Interviewer: The target is 2-amino-4-hydroxy-6-hydroxymethyldihydropteridine pyrophosphokinase, from Pseudomonadota.
Target sequence: MSPPQSGYLLGIGSNINPVKNIGSIISLLLDHYPQLTLSRVLKIPPIGMNSQHDFLNVVVFIETNSSEADLKMICNAIEVQLGRDRNDPDRKHKDRPADLDILTKAQFPDDLDRPTNSITDEYFLYPLLEEIAAFLSGNSFSLTQTGVEITSDSLTFGQTATTINRDTGSSNKRII
Starting nanobody: EVQLVESGGGLVQAGGSLRLSCVASGITFSMKIAAWYRQPPGNERDWVATITKRTTTYADSVKGRFTVSRDNAKNTLYLQMNSLEPEDTATYYCWDMDAAIWGQGTLVTVSS
The structures and binding effects we discuss are all computed predictions; none has been measured.

The first candidate carries D98Y, in the binder's third variable loop, CDR3, counting straight along the chain. Is it predicted to bind the target more weakly than the starting design, or more strongly?

Designer: More strongly, most likely, by a plain margin, so D98Y is carried forward as the running best. The model finds no settled placement for the starting design, so D98 has no reliable contacts to compare. Y98 rests against the target's P127 and E130 and hydrogen-bonds to E130. My inference is that an acidic D98 would suit the neighbourhood of acidic E130 poorly, while tyrosine offers an aromatic surface and a neutral polar group.

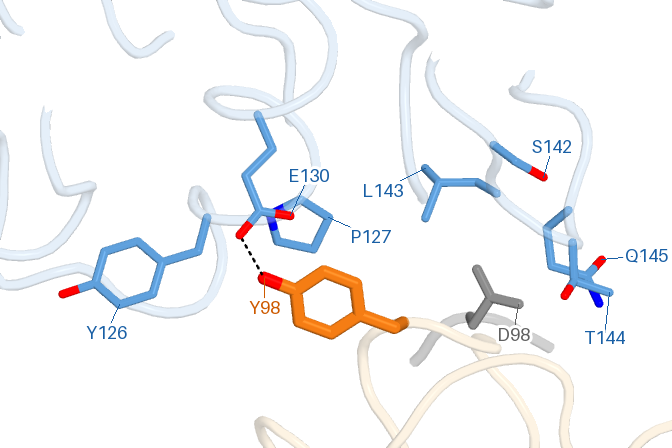
D98Y in close-up, with the old side chain in gray, the new one in orange and target residues including P127, E130 and L143 in blue. These views use one predicted model apiece and draw its polar contacts as dashes; the text goes by what most predictions agree on, which may be fewer bonds.

Interviewer: Next, A100G, two positions along in CDR3. Categorise it: affinity-enhancing, affinity-reducing or affinity-neutral?

Designer: Affinity-enhancing, by prediction, and again plainly so. The running best now holds both Y98 and G100. Before the change, A100 sits against the target's Q145; afterwards, G100 makes only marginal contact with it. The gain therefore doesn't come from added contact here, and the contacts don't explain it. Glycine's small size may simply ease the fit of the loop, but that is a guess.

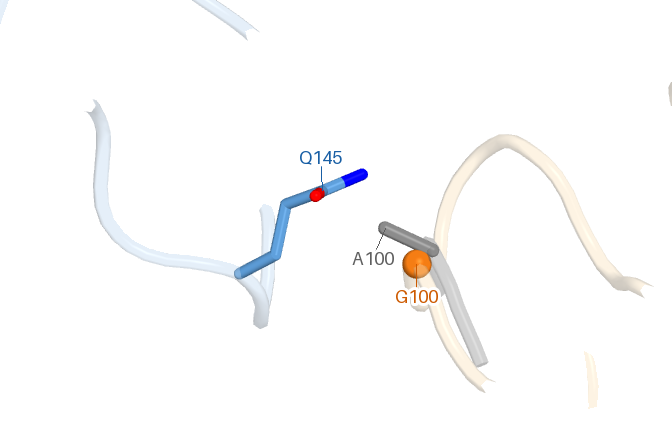
A100G in close-up, beside target residue Q145.

Interviewer: M97L swaps one hydrophobic CDR3 side chain for another. Is it deleterious to binding of the target?

Designer: No; it is predicted to be advantageous, and by a large margin. L97 joins the running best. M97 packs against the target's Y123, F124 and P127, and its backbone hydrogen-bonds to Q145. L97 keeps F124, P127 and the backbone bond but gives up Y123. Elsewhere, the binder's Y37 side chain gains a hydrogen bond to the backbone of P45. Leucine's compact shape may suit this greasy spot better, though the modest shift in contacts doesn't account for so large a gain.

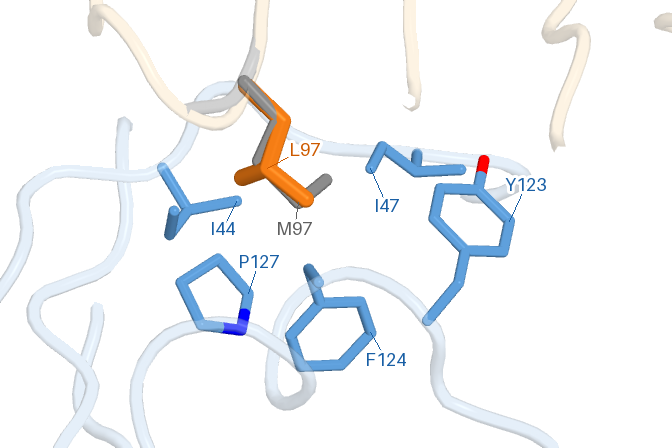
M97L in close-up, with target residues I44, I47, Y123, F124 and P127.

Interviewer: Back to position 98, now with Y98E. What's the likely effect?

Designer: Likely a loss in binding, and a large one, so the running best keeps Y98. There, Y98 packs on the target's P127, E130 and L143, hydrogen-bonds to E130, and uses its own backbone to bond with Q145. E98 keeps L143 and a backbone link to Q145 but loses P127 and E130. The likely reason is charge: an acidic side chain should be repelled by E130.

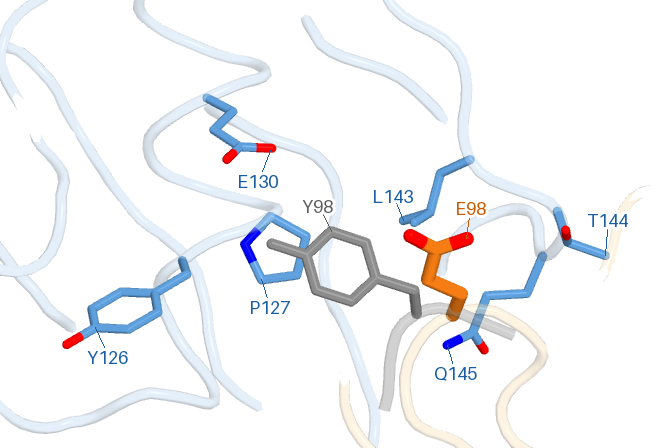
Y98E in close-up, with target residues including P127, E130, L143 and Q145.

Interviewer: At position 100, G100K puts a long, positively charged side chain where glycine was. Is it likely to be harmful to binding?

Designer: Yes, likely harmful, and severely; G100 stays. In the running best, G100 only grazes the target's Q145. With K100, the model no longer settles on a clear placement for the binder, so there are no dependable new contacts to read. I infer that the loop has little room for a bulky side chain at this point.

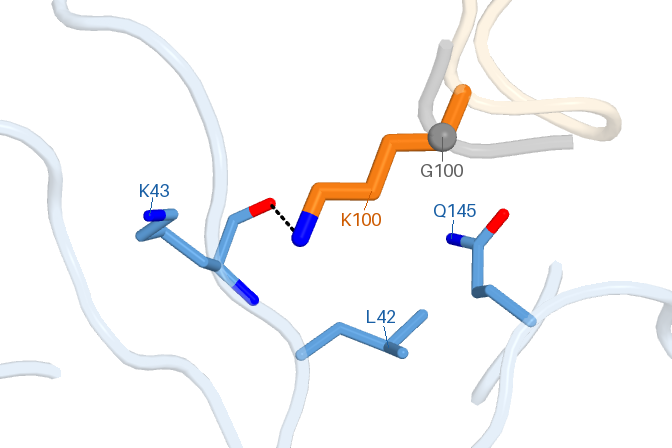
G100K in close-up, with target residues L42, K43 and Q145.

Interviewer: The next candidate moves to the first variable loop, CDR1, with I33K. Is its predicted binding weaker than the running best's, or stronger?

Designer: Weaker, most likely, by a wide margin, so I33 is retained. I33 packs against two aromatic residues of the target, Y123 and Y126. K33 still lies against Y126 but loses Y123, and the backbone bond from L97 to Q145 disappears too. A charged lysine probably pays a price for being placed where a hydrophobic side chain had been packed against tyrosines.

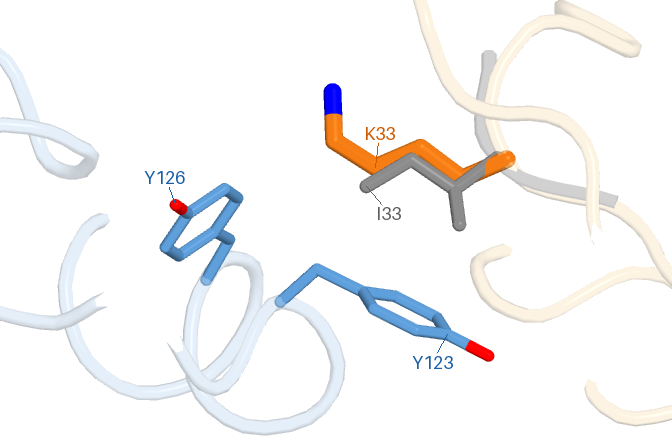
I33K in close-up, with target residues Y123 and Y126.

Interviewer: T52A trims a side chain in the second variable loop, CDR2. Affinity-enhancing, affinity-reducing or affinity-neutral?

Designer: Affinity-reducing, by prediction; the loss is plain but not among the largest. The running best keeps T52. Both T52 and A52 pack on the target's Y123, so no contact vanishes outright. Alanine is smaller, so it may cover that ring less fully, but the listed contacts alone don't settle the matter.

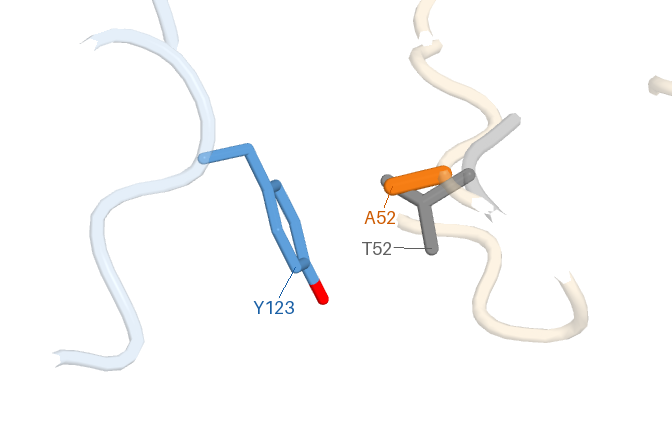
T52A in close-up, beside target residue Y123.

Interviewer: Y98H keeps a ring at position 98, but a smaller one. Is it deleterious to binding?

Designer: Yes, deleterious, and heavily so in the predictions. Y98 remains in the running best. H98 still touches the target's L143 and keeps a backbone bond to Q145, but the packing on P127 and E130 is gone, as is the hydrogen bond to E130. Histidine is smaller than tyrosine, and I infer that it fills this site less well.

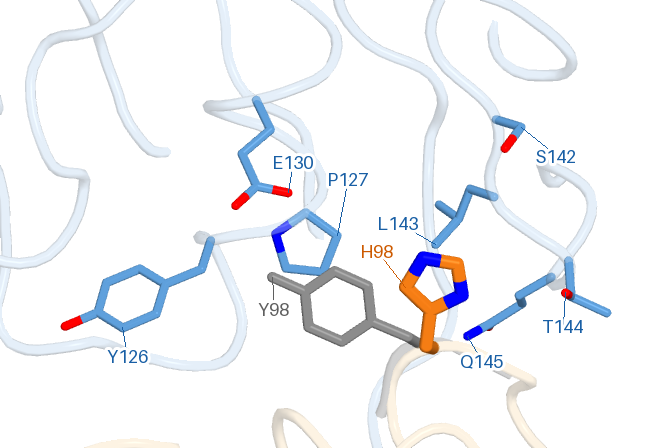
Y98H in close-up, with target residues including P127, E130, L143 and Q145.

Interviewer: Y98S goes further, leaving a small polar side chain. What's the likely effect?

Designer: Likely a loss in binding, again a large one, and the running best is unchanged. S98 retains only a backbone bond to Q145. Every packing contact that Y98 makes with P127, E130 and L143 is lost, along with the hydrogen bond to E130, and neighbouring L97 loses its contact with the target's F124. Serine is probably just too small to replace tyrosine's surface.

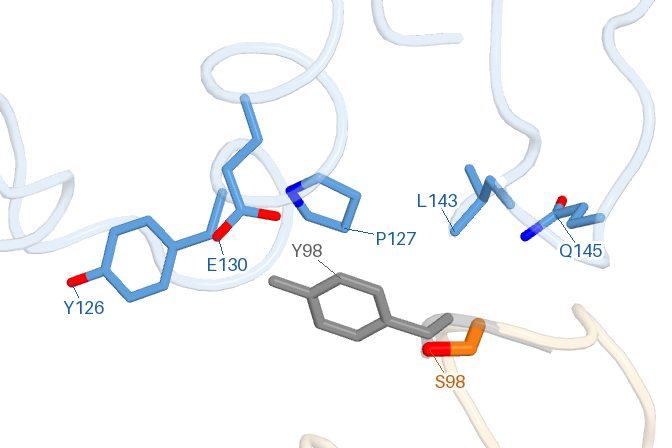
Y98S in close-up, with target residues Y126, P127, E130, L143 and Q145.

Interviewer: In CDR2, T50L exchanges a polar side chain for a larger hydrophobic one. Is it likely to be harmful to binding?

Designer: Yes, likely harmful, to a plain degree, so T50 stays in the running best. T50 both packs on the target's Y123 and hydrogen-bonds to it. L50 keeps the packing and adds a contact with I47, but cannot make the hydrogen bond. The inference is that the extra greasy contact doesn't repay the lost polar one.

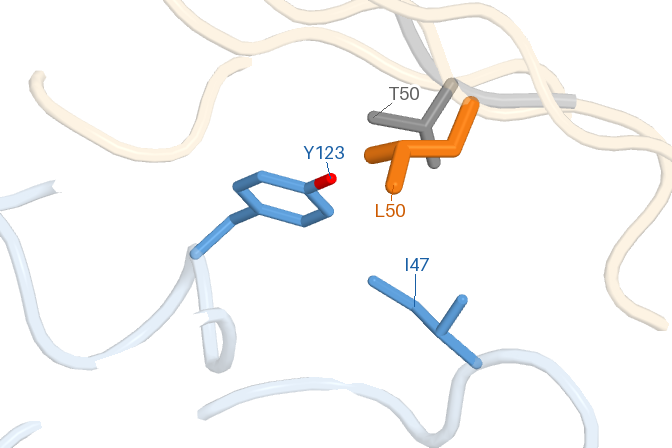
T50L in close-up, with target residues I47 and Y123.

Interviewer: Y98R brings a positive charge close to the target's acidic E130. Does the model expect weaker binding than the running best, or stronger?

Designer: Weaker, most likely, and by a lot; Y98 holds its place. R98 does form a salt bridge with E130, still packs on L143 and keeps a backbone bond to Q145. What it loses is the packing on P127. So matching E130's charge isn't enough in the model, perhaps because arginine lacks tyrosine's aromatic surface.

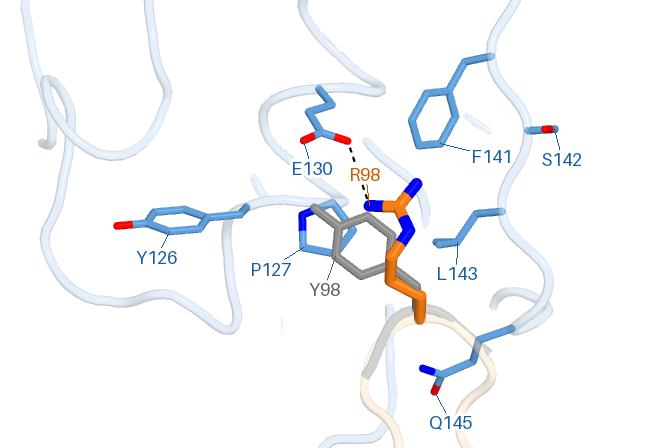
Y98R in close-up, with target residues including P127, E130, L143 and Q145.

Interviewer: A99V enlarges the neighbouring CDR3 side chain slightly. How would you categorise it?

Designer: Affinity-reducing, by prediction, and plainly so. The running best keeps A99, which only brushes the target's T144 and Q145. V99 packs properly on T144, yet the surroundings shift: L97 picks up I44 but loses its backbone bond to Q145, and W95 comes away from I44. The added bulk may be disturbing better-placed neighbours.

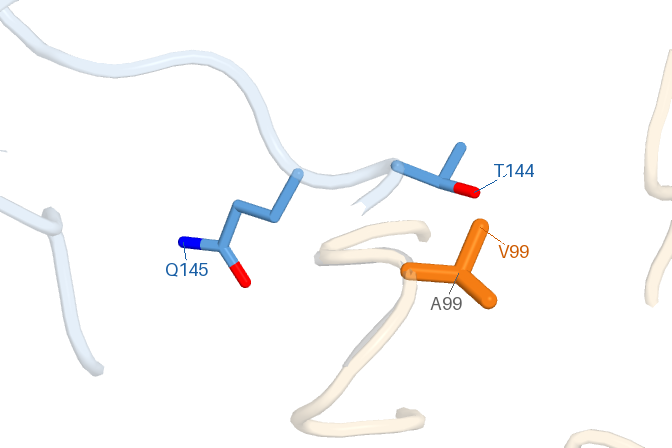
A99V in close-up, with target residues T144 and Q145.

Interviewer: G100Y tries a large aromatic side chain at position 100. Is it deleterious?

Designer: Yes, deleterious, with a large predicted loss, and G100 is kept. Y100 gains real contacts: it packs on the target's K43 and Q145, and its side chain hydrogen-bonds to the backbone of K43. Meanwhile W95 loses I44, L97 loses its backbone bond to Q145, and Y98 loses L143. As with lysine here, I infer that size is the problem.

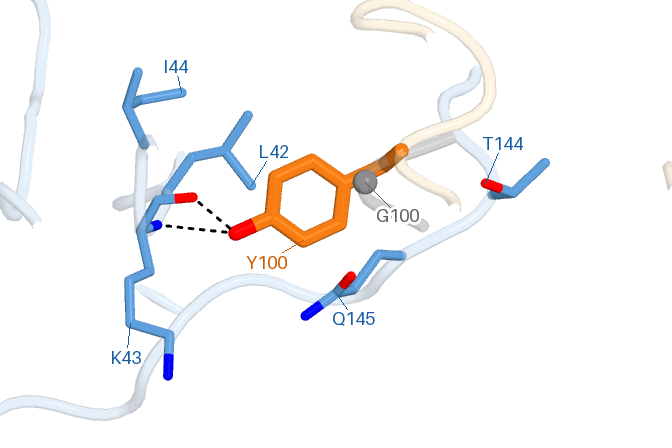
G100Y in close-up, with target residues L42, K43, I44, T144 and Q145.

Interviewer: T57V is in CDR2. What's its likely effect?

Designer: Likely no real change. The predictions put it level with the running best, which keeps T57. Neither T57 nor V57 makes a steady contact with the target, so it is reasonable that swapping two side chains of similar size matters little.

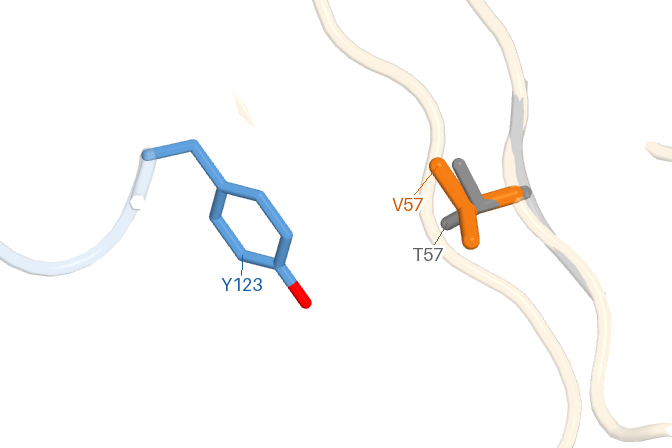
T57V in close-up, near target residue Y123.

Interviewer: L97W puts a much larger hydrophobic side chain at position 97. Is it likely to be harmful to binding?

Designer: Yes, likely harmful, and strongly; L97 stays. W97 touches more of the target, packing on I44, P45, I47, Y123 and F124. But it loses P127 and the backbone bond to Q145, while Y37 loses its hydrogen bond to P45 and W95 its contact with I44. Tryptophan is probably too big to fit without displacing those partners.

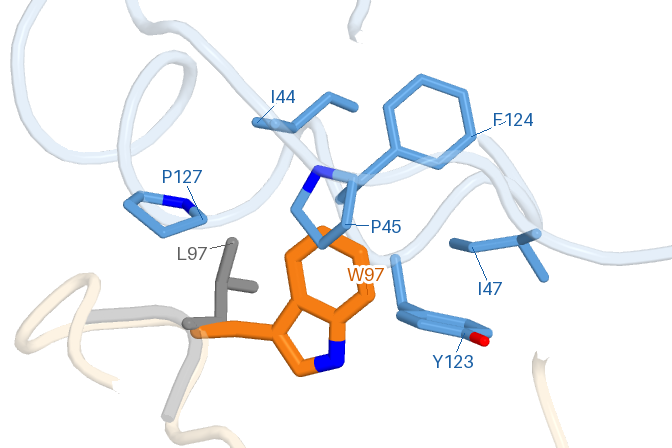
L97W in close-up, with target residues including I44, I47, Y123, F124 and P127.

Interviewer: And L97Y, an aromatic side chain with a polar group? Is its predicted binding weaker than the running best's, or stronger?

Designer: Weaker, most likely, by a large margin, so L97 is retained. On paper Y97 looks well connected: it keeps F124, P127 and the backbone bond to Q145, adds packing on L42, and its side chain hydrogen-bonds to the backbone of F124. The contacts don't explain the loss. Tyrosine's extra size may be a strain here, but that is only an inference.

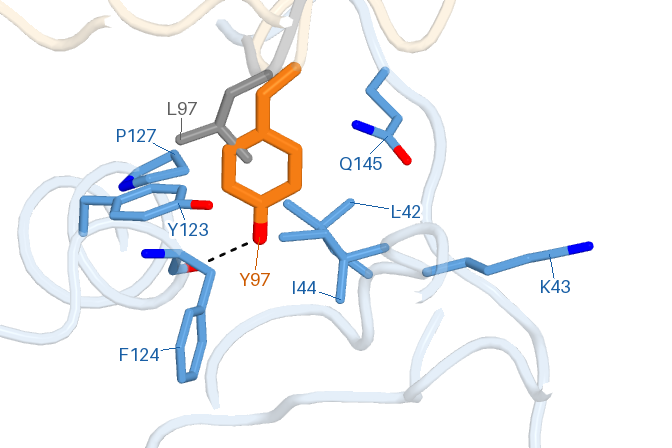
L97Y in close-up, with target residues including L42, F124, P127 and Q145.

Interviewer: Y98F removes only tyrosine's hydroxyl. Which category does it belong in?

Designer: Affinity-reducing, by prediction; plainly worse, though not drastically. The running best keeps Y98. F98 still packs on P127, E130 and L143 and adds Y126, but the hydrogen bond to E130 goes, as does the backbone bond to Q145. Y37 also loses its bond to P45, and W95 its contact with I44. Losing the polar group beside E130 is a likely part of the cause.

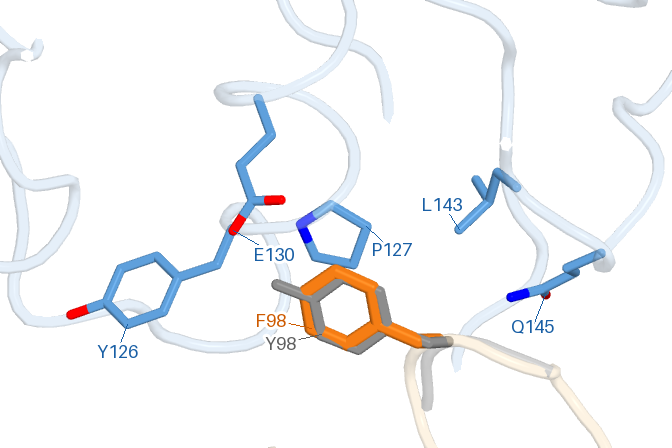
Y98F in close-up, with target residues Y126, P127, E130, L143 and Q145.

Interviewer: So which design comes out on top overall?

Designer: The one carrying D98Y, A100G and M97L together, predicted to bind far better than the start and now with a confident modelled interface.
Final design: EVQLVESGGGLVQAGGSLRLSCVASGITFSMKIAAWYRQPPGNERDWVATITKRTTTYADSVKGRFTVSRDNAKNTLYLQMNSLEPEDTATYYCWDLYAGIWGQGTLVTVSS

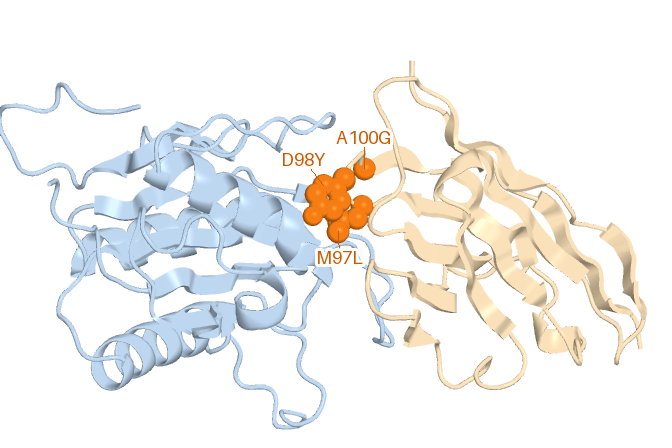
The whole final complex, with the target in pale blue, the binder in pale orange and the side chains that differ from the start as orange spheres.

Interviewer: What does this target want from a binder?

Designer: The predictions favor a CDR3 centred on two residues. Position 98 wants tyrosine, with both its aromatic surface and its polar group: phenylalanine costs something, while glutamate, histidine, serine and arginine cost much more. Position 97 wants a compact hydrophobic side chain; leucine is preferred to methionine, tryptophan and tyrosine. Around them, small is favored: glycine at 100, with lysine and tyrosine there to be avoided, and alanine rather than valine at 99.

The target's Y123 is the other anchor. It favors threonine at 50 and 52, and a hydrophobic isoleucine rather than lysine at 33. Position 57 seems indifferent between threonine and valine. In the final model, W95 and Y37 also meet the target around I44 and P45, and R45 forms a salt bridge with D54, but none of those three was varied, so their importance is untested. The broader caution is that extra contacts don't guarantee a better prediction: W97, Y100 and R98 all gain some and still fare much worse.